The target is a RusA-like Holliday junction resolvase from Micromonosporaceae, possibly a single domain of that endonuclease: MHHGSVEDMTDLPDGTEGTAEIAFDVPGWPPTKNEATSLLSAGHSHAARVRALLNAAGQAAARLGWPPLACQIALDLVVRGPNQAPSDATNYLGGVGDVLQVKATGNLDLAHLGALRQVALYLDDRQVRQIRYTEEWAEQPSYTVRIHPLAVGAAPGPAAGQSSSSAPHPLN

The starting design is a 68-residue minibinder: QRRRRRRRRRIRVEFEVTDDGEVRVLEEEVSYDDYDGDDDDEDLRDEYLRIEEKMVRFLERLYRRRRQ

Computed backbone of the complex, before any changes:
């Protein structure tokens, strides 16, 4: 029968509940994934960058009611700074990707993150199927993260949480 | 000295991964806004090509390790 999961989303006022996108700015450089030590450990040299990212993401998620998405997503990362970025783009993408997924409770002690350890925008960074990466000049380092579900007829993750959604539609 | 090439330095790449794991380049843009003749467009293009190659490998790795 007809239902328009997408239509339900389009009935919403501009940029409201059930939003199709989350975006936020973070001061400084993004964390990078290029060391043997886990980015999430308290001893990592980028631990402060991880906290900055989780703070910004958590605030944005709270404002939007954003649950961790289970669908495929697009990730847009803009890195700004006064010089060439000090790390490779893939290290930044790997770092942001790892930090924003659901945190595993395995062997890693996450107590230093406090409530931030529960901040996640998606379940697993393998959900990323589109990437846009931009480097721009700016007087101070900063970056913007934007995530949206890949909308091949799929609703965002807040569709009641139960994923009895139909089989995937045709390729994107 | 902050070098007076501050207007815009922009590198932008966009990719997608198909269901069968092929990585496709959707868009690319490489430019300096405030080029003063010291910088070489080949250097910027070389940087773009390195980013593109690494991104393709990154995406291929993500696809291949889908929960396996």
């Amino acid at each position: 029968m007809h239902h328009g999961s997408v239509e339900d989303m389009t009935d919403l006022p501009d940029g409201t509940e059930g939003t199709a996108e989350i975006a936020f700015d973070v001061p400084g450089w993004p964390p990078t994934k290029n060391e043997a030590t886990s980015l999430l450990s308290a001893g990592h040299s980028h631990a402060a960058r991880v906290r900055a990212l989780l703070n910004a993401a958590g605030q944005a998620a709270a404002r939007l009611g954003w649950p961790p998405l289970a669908c495929q997503i697009a990730l847009d990362l803009v890195v700004r700074g006064p010089n060439q970025a000090p790390s490779d783009a893939t290290n930044y993408l790997g770092g942001v990707g790892d930090v924003l997924q659901v945190k595993a409770t395995g062997n890693l002690d996450l107590a230093h993150l406090g409530a931030l350890r529960q901040v996640a925008l998606y379940l697993d960074d393998r959900q990323v199927r589109q990437i846009r990466y931009t480097e721009e000049w700016a007087e101070q380092p900063s970056y913007t993260v934007r995530i949206h579900p890949l909308a091949v007829g799929a609703a965002p993750g807040p569709a009641a949480g139960q994923s009895s959604s139909s089989a995937p539609h045709p390729l994107n | 000295q902050r070098r007076r090439r501050r207007r815009r330095r922009r590198i932008r790449v966009e990719f997608e991964v198909t269901d069968d794991g092929e990585v496709r380049v959707l868009e690319e843009e490489v430019s300096y806004d405030d080029y003063d003749g010291d910088d070489d467009d080949e250097d910027l293009r070389d940087e773009y090509l390195r980013i593109e190659e690494k991104m393709v490998r990154f995406l291929e790795r993500l696809y291949r390790r889908r929960r396996q």

The site comprises a target strand running from Gln130 to Trp137, the preceding Val128 and Arg129, and nearby residues including the helical Ala89, Thr90, Leu93, Asp125 and Arg126. Residues numbered up to 68 below are the binder's, and all higher numbers are the target's. Every structure and change in binding comes from computation, not experiment. Each mutant is compared with the parent sequence, the best design up to that point.

The first mutant changes arginine 12 to glutamine and threonine 18 to tryptophan in the binder's first strand. The starting design has no reliable binding mode, so neither residue has assignable contacts. The pair is predicted to make no difference, and the binder's placement stays uncertain.

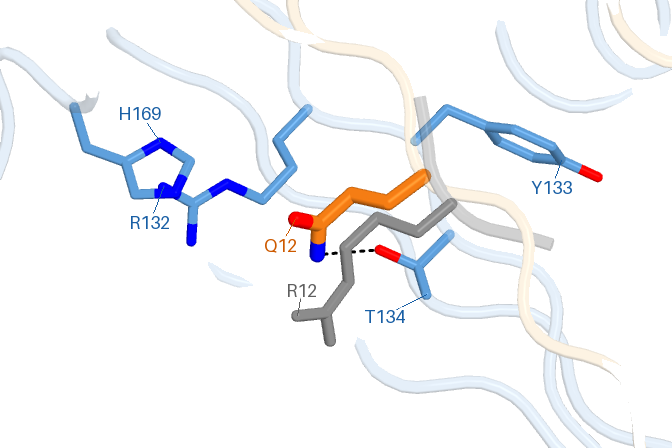
Arginine 12 to glutamine near the target's Arg132, Tyr133 and Thr134, with the old side chain gray, the new one orange and target residues blue. The close-ups each come from a single predicted structure, whose polar contacts are dashed; some don't hold up in repeat predictions, and the text doesn't count them.

Two loop residues, likewise without known partners, are changed next: arginine 8 to lysine and aspartate 19 to tyrosine. These mutations are predicted to be harmless but unhelpful, and no defined interface emerges.

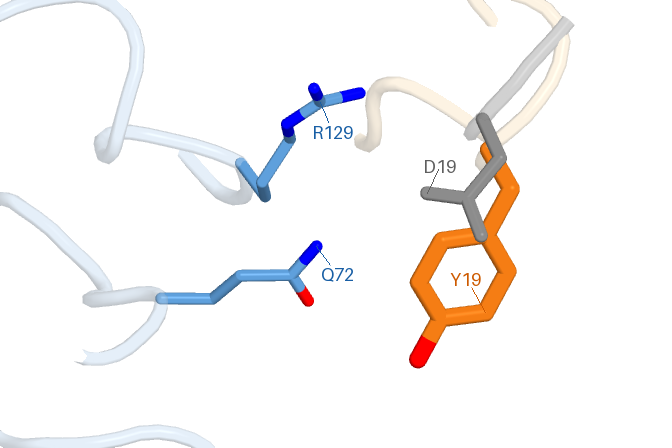
Aspartate 19 to tyrosine, with the old binder superposed on the new pose, beside the target's Gln72 and Arg129.

Another mutant combines arginine 6 to histidine in a loop with lysine 54 to aspartate and arginine 66 to tryptophan in the helix, none of which has established contacts. The predicted effect is neutral. The binder still cannot be placed, and the starting design remains the parent sequence.

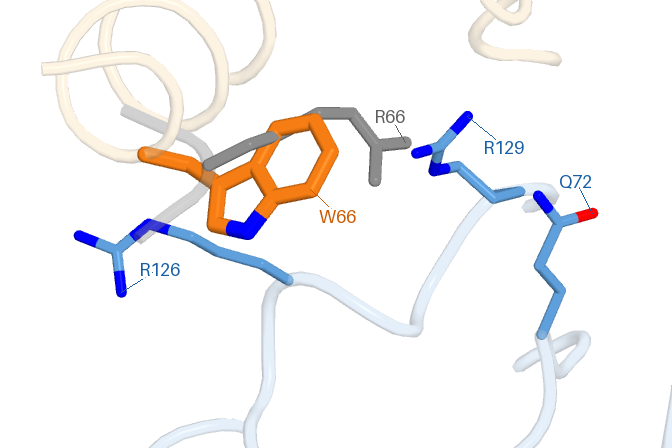
Arginine 66 to tryptophan with the target's Gln72, Arg126 and Arg129.

Glutamate 16 to arginine and valine 17 to leucine alter neighbors in the first strand, again with no contacts to go on. Together they are predicted to stabilize the complex, and the mutant becomes the parent sequence. A defined interface appears: Arg16 hydrogen-bonds to the target's Gln130 and lies against it and Leu150, while Leu17 rests on Arg129 and pairs with it backbone to backbone. The long, polar arginine plausibly helps align the binder's strand with the target's, although the two contributions cannot be separated.

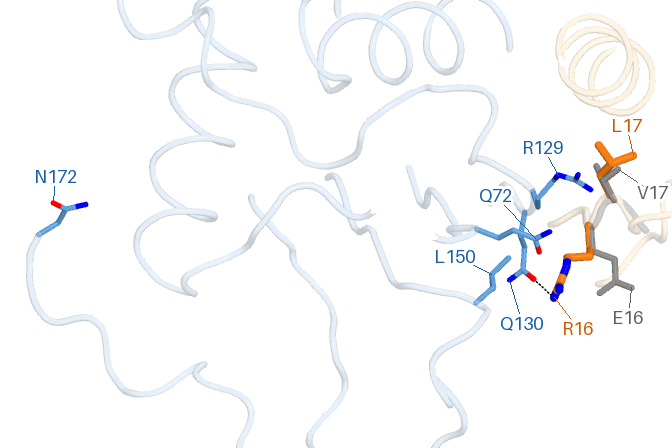
Glutamate 16 to arginine and valine 17 to leucine with the target's Arg129, Gln130 and Leu150.

Along the same strand come isoleucine 11 to valine and glutamate 14 to isoleucine. Ile11 touches the target's Tyr133 and Glu135, sharing a backbone hydrogen bond with the latter, and Glu14 hydrogen-bonds to Gln130 and lies against Arg132. The mutations are predicted to be severely harmful, leaving no dependable binding mode. Valine offers less packing surface and isoleucine has no hydrogen-bonding side chain, so either could be responsible.

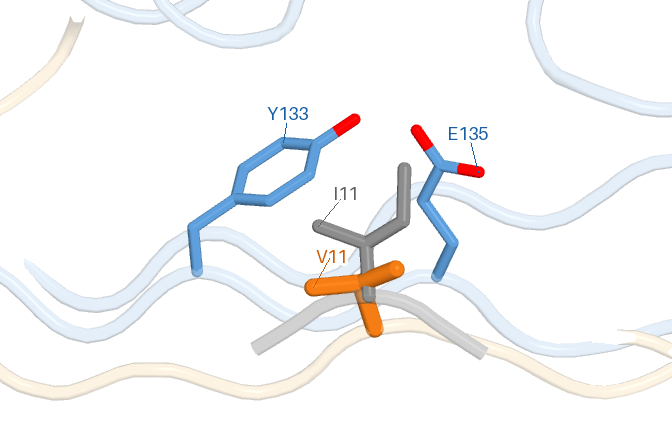
Isoleucine 11 to valine beside the target's Tyr133 and Glu135.

Glutamate 27 to alanine, in the second strand, is paired with leucine 62 to phenylalanine, in the helix. Glu27 forms a salt bridge with the target's Arg132, and Leu62 touches Val128. This mutant is predicted to destabilize the complex. Ala27 has no lasting contact, while Phe62 reaches Asp125 and Arg126 as well as Val128. The binder shifts and loses packing at positions 11, 13 and 16, suggesting that the ring's added contacts do not repay the lost salt bridge and disturbed strand.

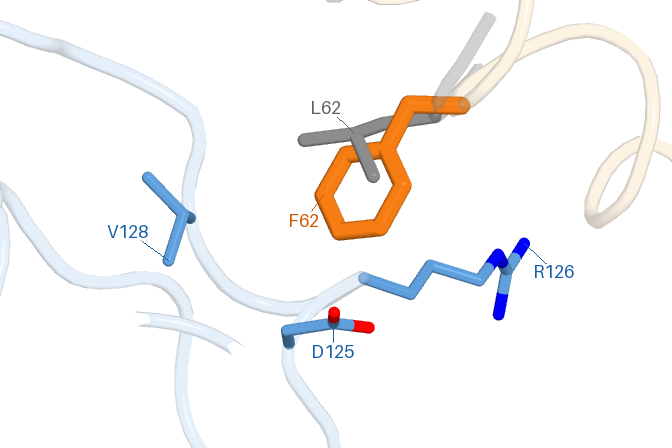
Leucine 62 to phenylalanine with the target's Asp125, Arg126 and Val128.

The next mutations are arginine 12 to aspartate and arginine 16 to tyrosine. Arg12 sits near the like charge of the target's Arg132, and Arg16 engages Gln130 and Leu150. The combination is predicted to be harmful. Asp12 gains a salt bridge with Arg132 and a hydrogen bond to Thr134, but the binder's Glu27 loses its own bridge to Arg132. Tyr16 spreads over Arg129, Gln130, Ala155 and Pro156 without the hydrogen bond to Gln130. One salt bridge may merely replace another while a useful polar contact disappears.

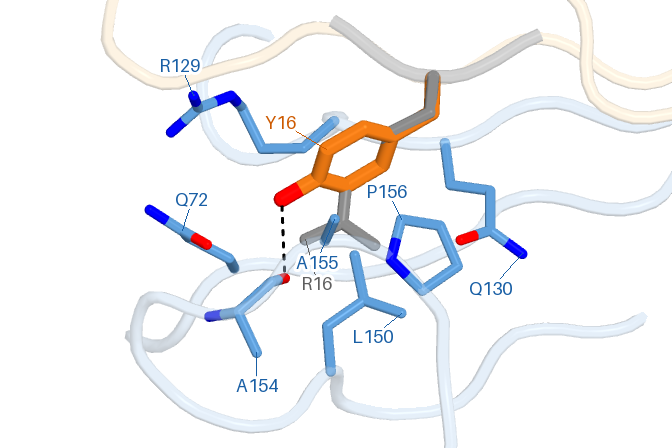
Arginine 16 to tyrosine among the target's Arg129, Gln130, Leu150, Ala155 and Pro156.

Three first-strand mutations follow: arginine 9 to methionine, isoleucine 11 to tyrosine and phenylalanine 15 to tryptophan. Arg9 touches the target's Gln84 and forms a salt bridge with Glu135, Ile11 lies on Tyr133 and Glu135, and Phe15 meets Ile131 through both backbone and side chain. Strong destabilization of the complex is predicted, and the binder can no longer be placed. Removing a charge pair while forcing two larger rings into the interface probably disrupts strand pairing.

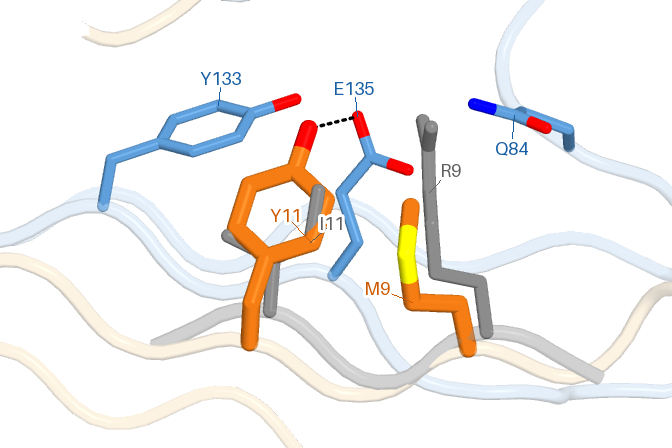
Isoleucine 11 to tyrosine and arginine 9 to methionine with the target's Gln84, Tyr133 and Glu135.

Arginine 16 to tyrosine returns, now with arginine 66 to glutamate. Arg16 contacts the target's Gln130 and Leu150, while the helical Arg66 rests on Arg126 near the positive Arg129. The mutant is predicted to be very harmful and has no defined binding mode, although glutamate would seem to suit those arginines. Both Tyr16 mutants fare poorly, which casts suspicion on tyrosine without isolating its effect.

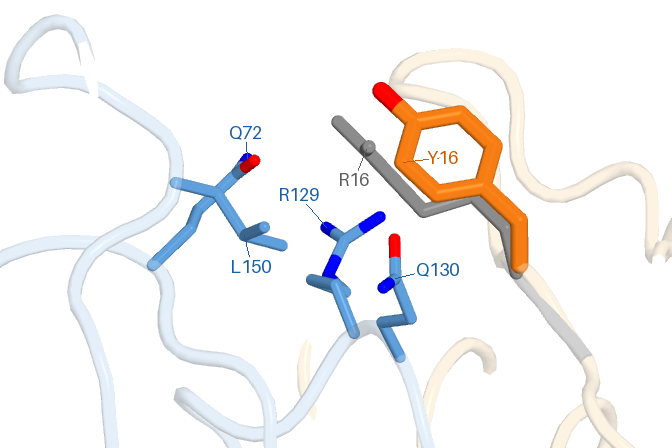
Arginine 16 to tyrosine, with the mutant superposed on the parent's pose, near the target's Arg129, Gln130 and Leu150.

Phenylalanine 15 to leucine, threonine 18 to phenylalanine and arginine 65 to isoleucine are introduced together. Phe15 lies on the target's Ile131, Thr18 has a backbone hydrogen bond to Arg129, and the helical Arg65 forms a salt bridge with Asp125 while pressing against Arg126. The set is predicted to be helpful and is carried forward. In a shifted binding mode, Leu15 keeps the backbone bond and packing with Ile131, Phe18 has no persistent partner, and Ile65 only grazes Arg126. The smaller leucine may let the strands settle together, but the contacts do not clearly explain the gain.

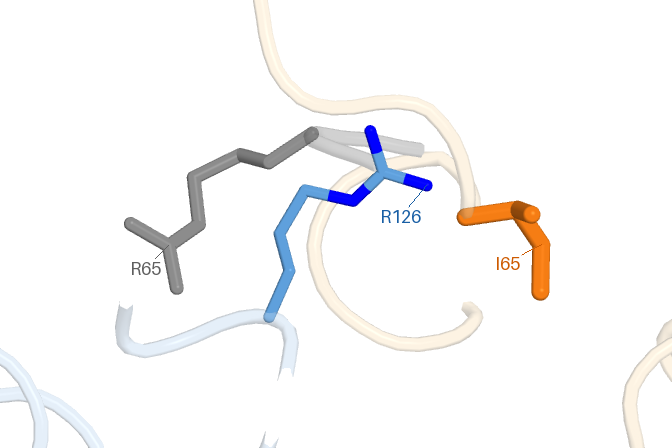
Arginine 65 to isoleucine, with the old binder superposed on the new pose, beside the target's Arg126.

In this background, valine 13 to alanine accompanies arginine 24 to tyrosine. Val13 shares a backbone hydrogen bond with the target's Tyr133, and Arg24, in the second strand, has no regular contact. The pair is predicted to be harmless, and the parent sequence stands. Ala13 keeps the bond, which needs no particular side chain, and Tyr24 finds no partner. As the binder shifts, Arg12 gains contacts with Thr134 and Arg9 loses its salt bridge with Glu135, changes that may cancel.

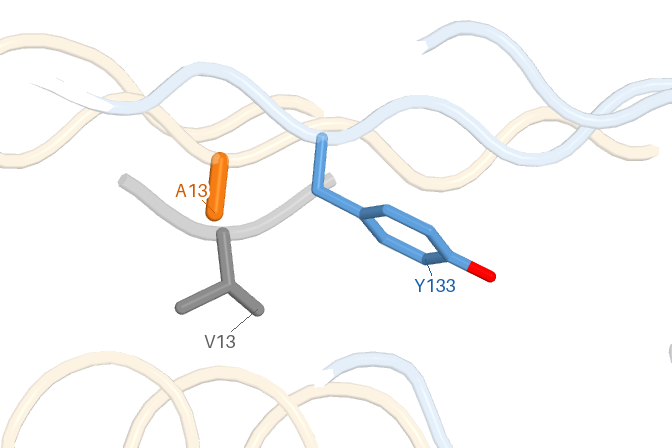
Valine 13 to alanine beside the target's Tyr133.

Valine 13 to methionine is then combined with valine 25 to methionine. Val13 pairs with the backbone of the target's Tyr133, whereas Val25 makes no lasting contact. These mutations are predicted to destabilize the complex greatly. The backbone bond survives and Met25 stays clear of the target, but the binder moves and Arg9 loses a hydrogen bond to Gln84. So small a change in contacts hardly explains the result; two longer side chains may strain the binder's own packing.

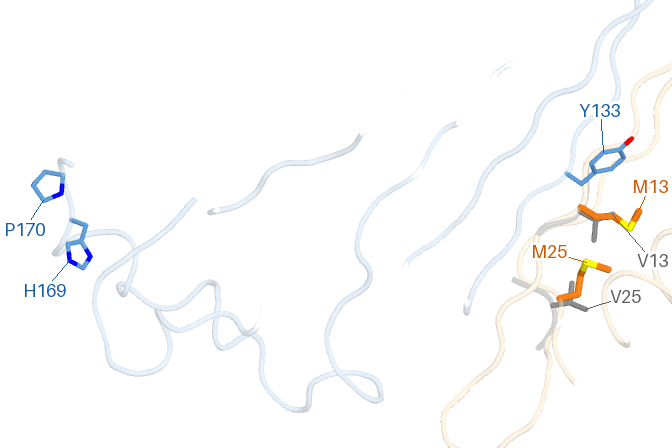
Valine 13 to methionine and valine 25 to methionine with the target's Tyr133, His169 and Pro170.

Another mutant carries arginine 12 to valine and leucine 15 to phenylalanine. Arg12 lies against the target's like-charged Arg132, and Leu15 against Ile131. The predicted effect is harmful. The binder shifts, Val12 touches Thr134, and Phe15 keeps its backbone bond to Ile131 but loses side-chain contact. Since valine removes a likely repulsion, the restored ring is the more probable cause.

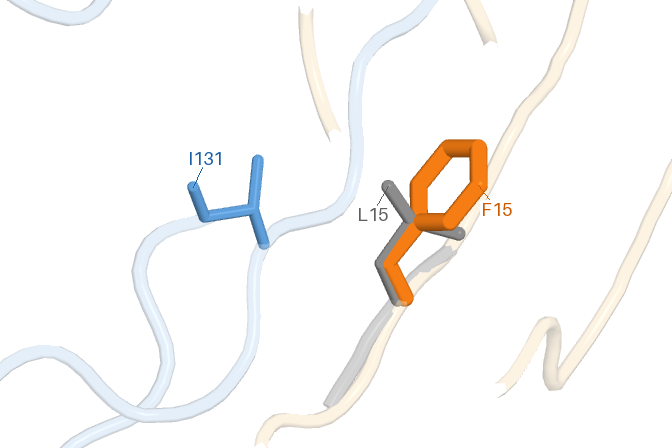
Leucine 15 to phenylalanine beside the target's Ile131.

Leucine 15 to phenylalanine is also tested with valine 13 to alanine and glutamate 60 to leucine. Leu15 and Val13 pair with the target's Ile131 and Tyr133, respectively, while the helical Glu60 has no steady partner. This combination is predicted to destabilize the complex. Both backbone bonds persist, Phe15 touches Ile131 and Leu60 stays off the target, but the binder shifts and Arg9 loses its bond to Gln84. Phenylalanine is common to this mutant and the previous one, supporting a preference for leucine.

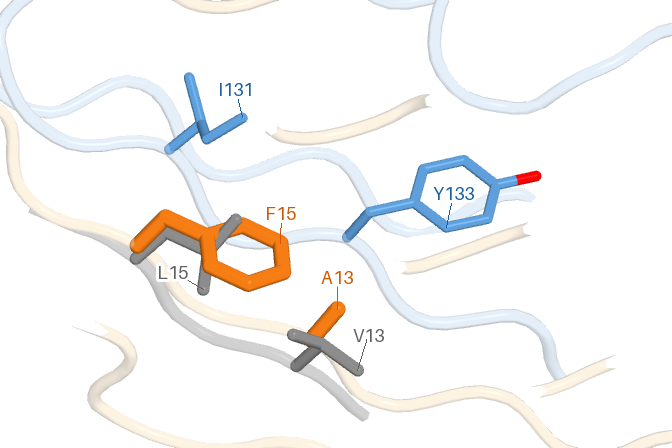
Leucine 15 to phenylalanine and valine 13 to alanine with the target's Ile131 and Tyr133.

Arginine 12 to valine and valine 13 to alanine are next made together, affecting the contact with the target's Arg132 and the residue paired with Tyr133. The mutant is predicted to stabilize the complex and becomes the parent sequence. Val12 rests on Thr134 and Ala13 keeps its backbone bond. In the shifted binder, Arg8 reaches Trp137, though Leu15 loses its packing on Ile131. Because Ala13 earlier appeared in a neutral mutant, replacing a repelled arginine with strand-favoring valine is a plausible source of the gain.

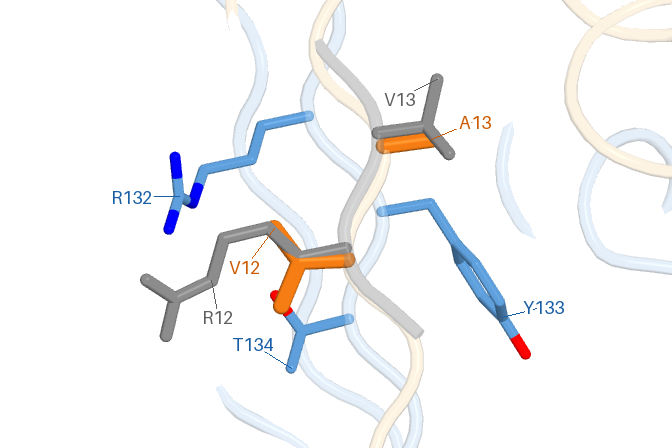
Arginine 12 to valine and valine 13 to alanine with the target's Arg132, Tyr133 and Thr134.

The following mutant combines aspartate 40 to alanine, phenylalanine 58 to methionine and isoleucine 65 to lysine. Asp40 lies in a loop without lasting target contacts. In the helix, Phe58 touches the target's Thr90, Leu93, Gly94 and Ile131, and Ile65 touches Arg126. The mutations are predicted to be helpful, and all are kept. Ala40 contacts nothing, Met58 retains only Leu93, and Lys65 lies against Arg126 despite their shared charge. Elsewhere, Ile51 gains contact with Ala89 and Arg16 a hydrogen bond to Gln130. Flexible methionine may seat the helix better than a rigid ring, though no mutation is isolated.

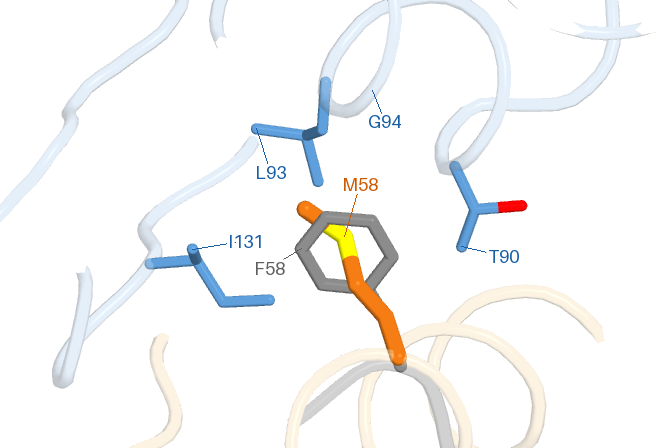
Phenylalanine 58 to methionine with the target's Thr90, Leu93, Gly94 and Ile131.

Arginine 8 to lysine and leucine 17 to valine alter residues that rest on the target's Trp137 and Arg129, with Leu17 also making backbone hydrogen bonds there. The pair is predicted to be harmless, without benefit, and is not adopted. Lys8 still touches Trp137, and Val17 keeps its packing and backbone pairing with Arg129. One hydrogen bond from position 17 and that of Arg16 to Gln130 are lost, perhaps offset by new helix contacts with Thr90 and Val128.

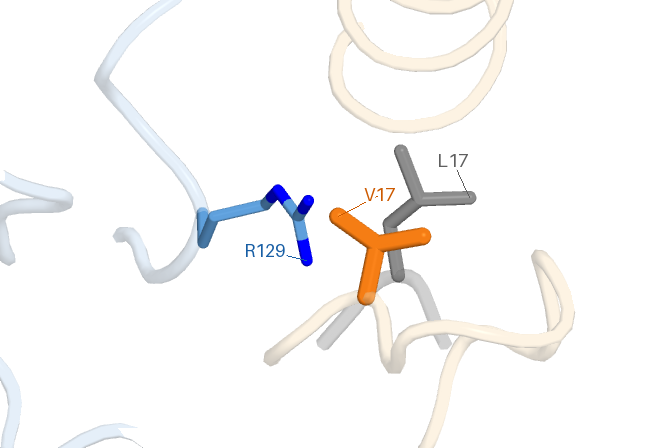
Leucine 17 to valine beside the target's Arg129.

The best design is therefore the mutant that introduces Ala40, Met58 and Lys65, retaining Val12, Ala13, Leu15, Arg16, Leu17 and Phe18. It is predicted to bind far better than the starting design, with a confidently modelled interface: QRRRRRRRRRIVAELRLFDDGEVRVLEEEVSYDDYDGDDADEDLRDEYLRIEEKMVRMLERLYRKRRQ

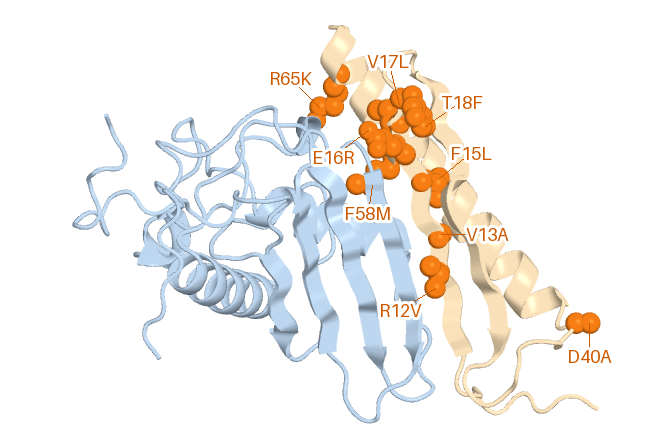
The whole final complex, with the target pale blue, the binder pale orange and side chains that differ from the start as orange spheres.

The predictions favor a binder that extends the target's sheet, with positions 11, 13, 15 and 17 pairing with the backbones of Glu135, Tyr133, Ile131 and Arg129. Modest aliphatic side chains suit this strand: isoleucine at 11, valine at 12, alanine or valine at 13, leucine at 15, and leucine or valine at 17. Polar side chains complement the target's own, with the binder's Arg16 and Glu14 bonding to Gln130, Glu14 and Glu27 to Arg132, Asp19 to Arg129, Arg9 to Glu135 and Arg10 to Glu136. On the helix, Ile51, Met55, Met58 and Leu59 cover the hydrophobic patch of Ala89, Leu93, Ile131 and Tyr133, while Lys54 pairs with Asp88.

The predictions disfavor mutants with aromatic rings at 11, 15, 16 or 62, methionines at 13 and 25, or no acid at 14 or 27, although each of these is seen only alongside other mutations. They also caution against designing by charge or contact area alone, since acids placed near the target's arginines at 12 and 66 bring no gain in the mutants tested, whereas the best design includes a methionine at 58 that touches less of the target than the ring it replaces.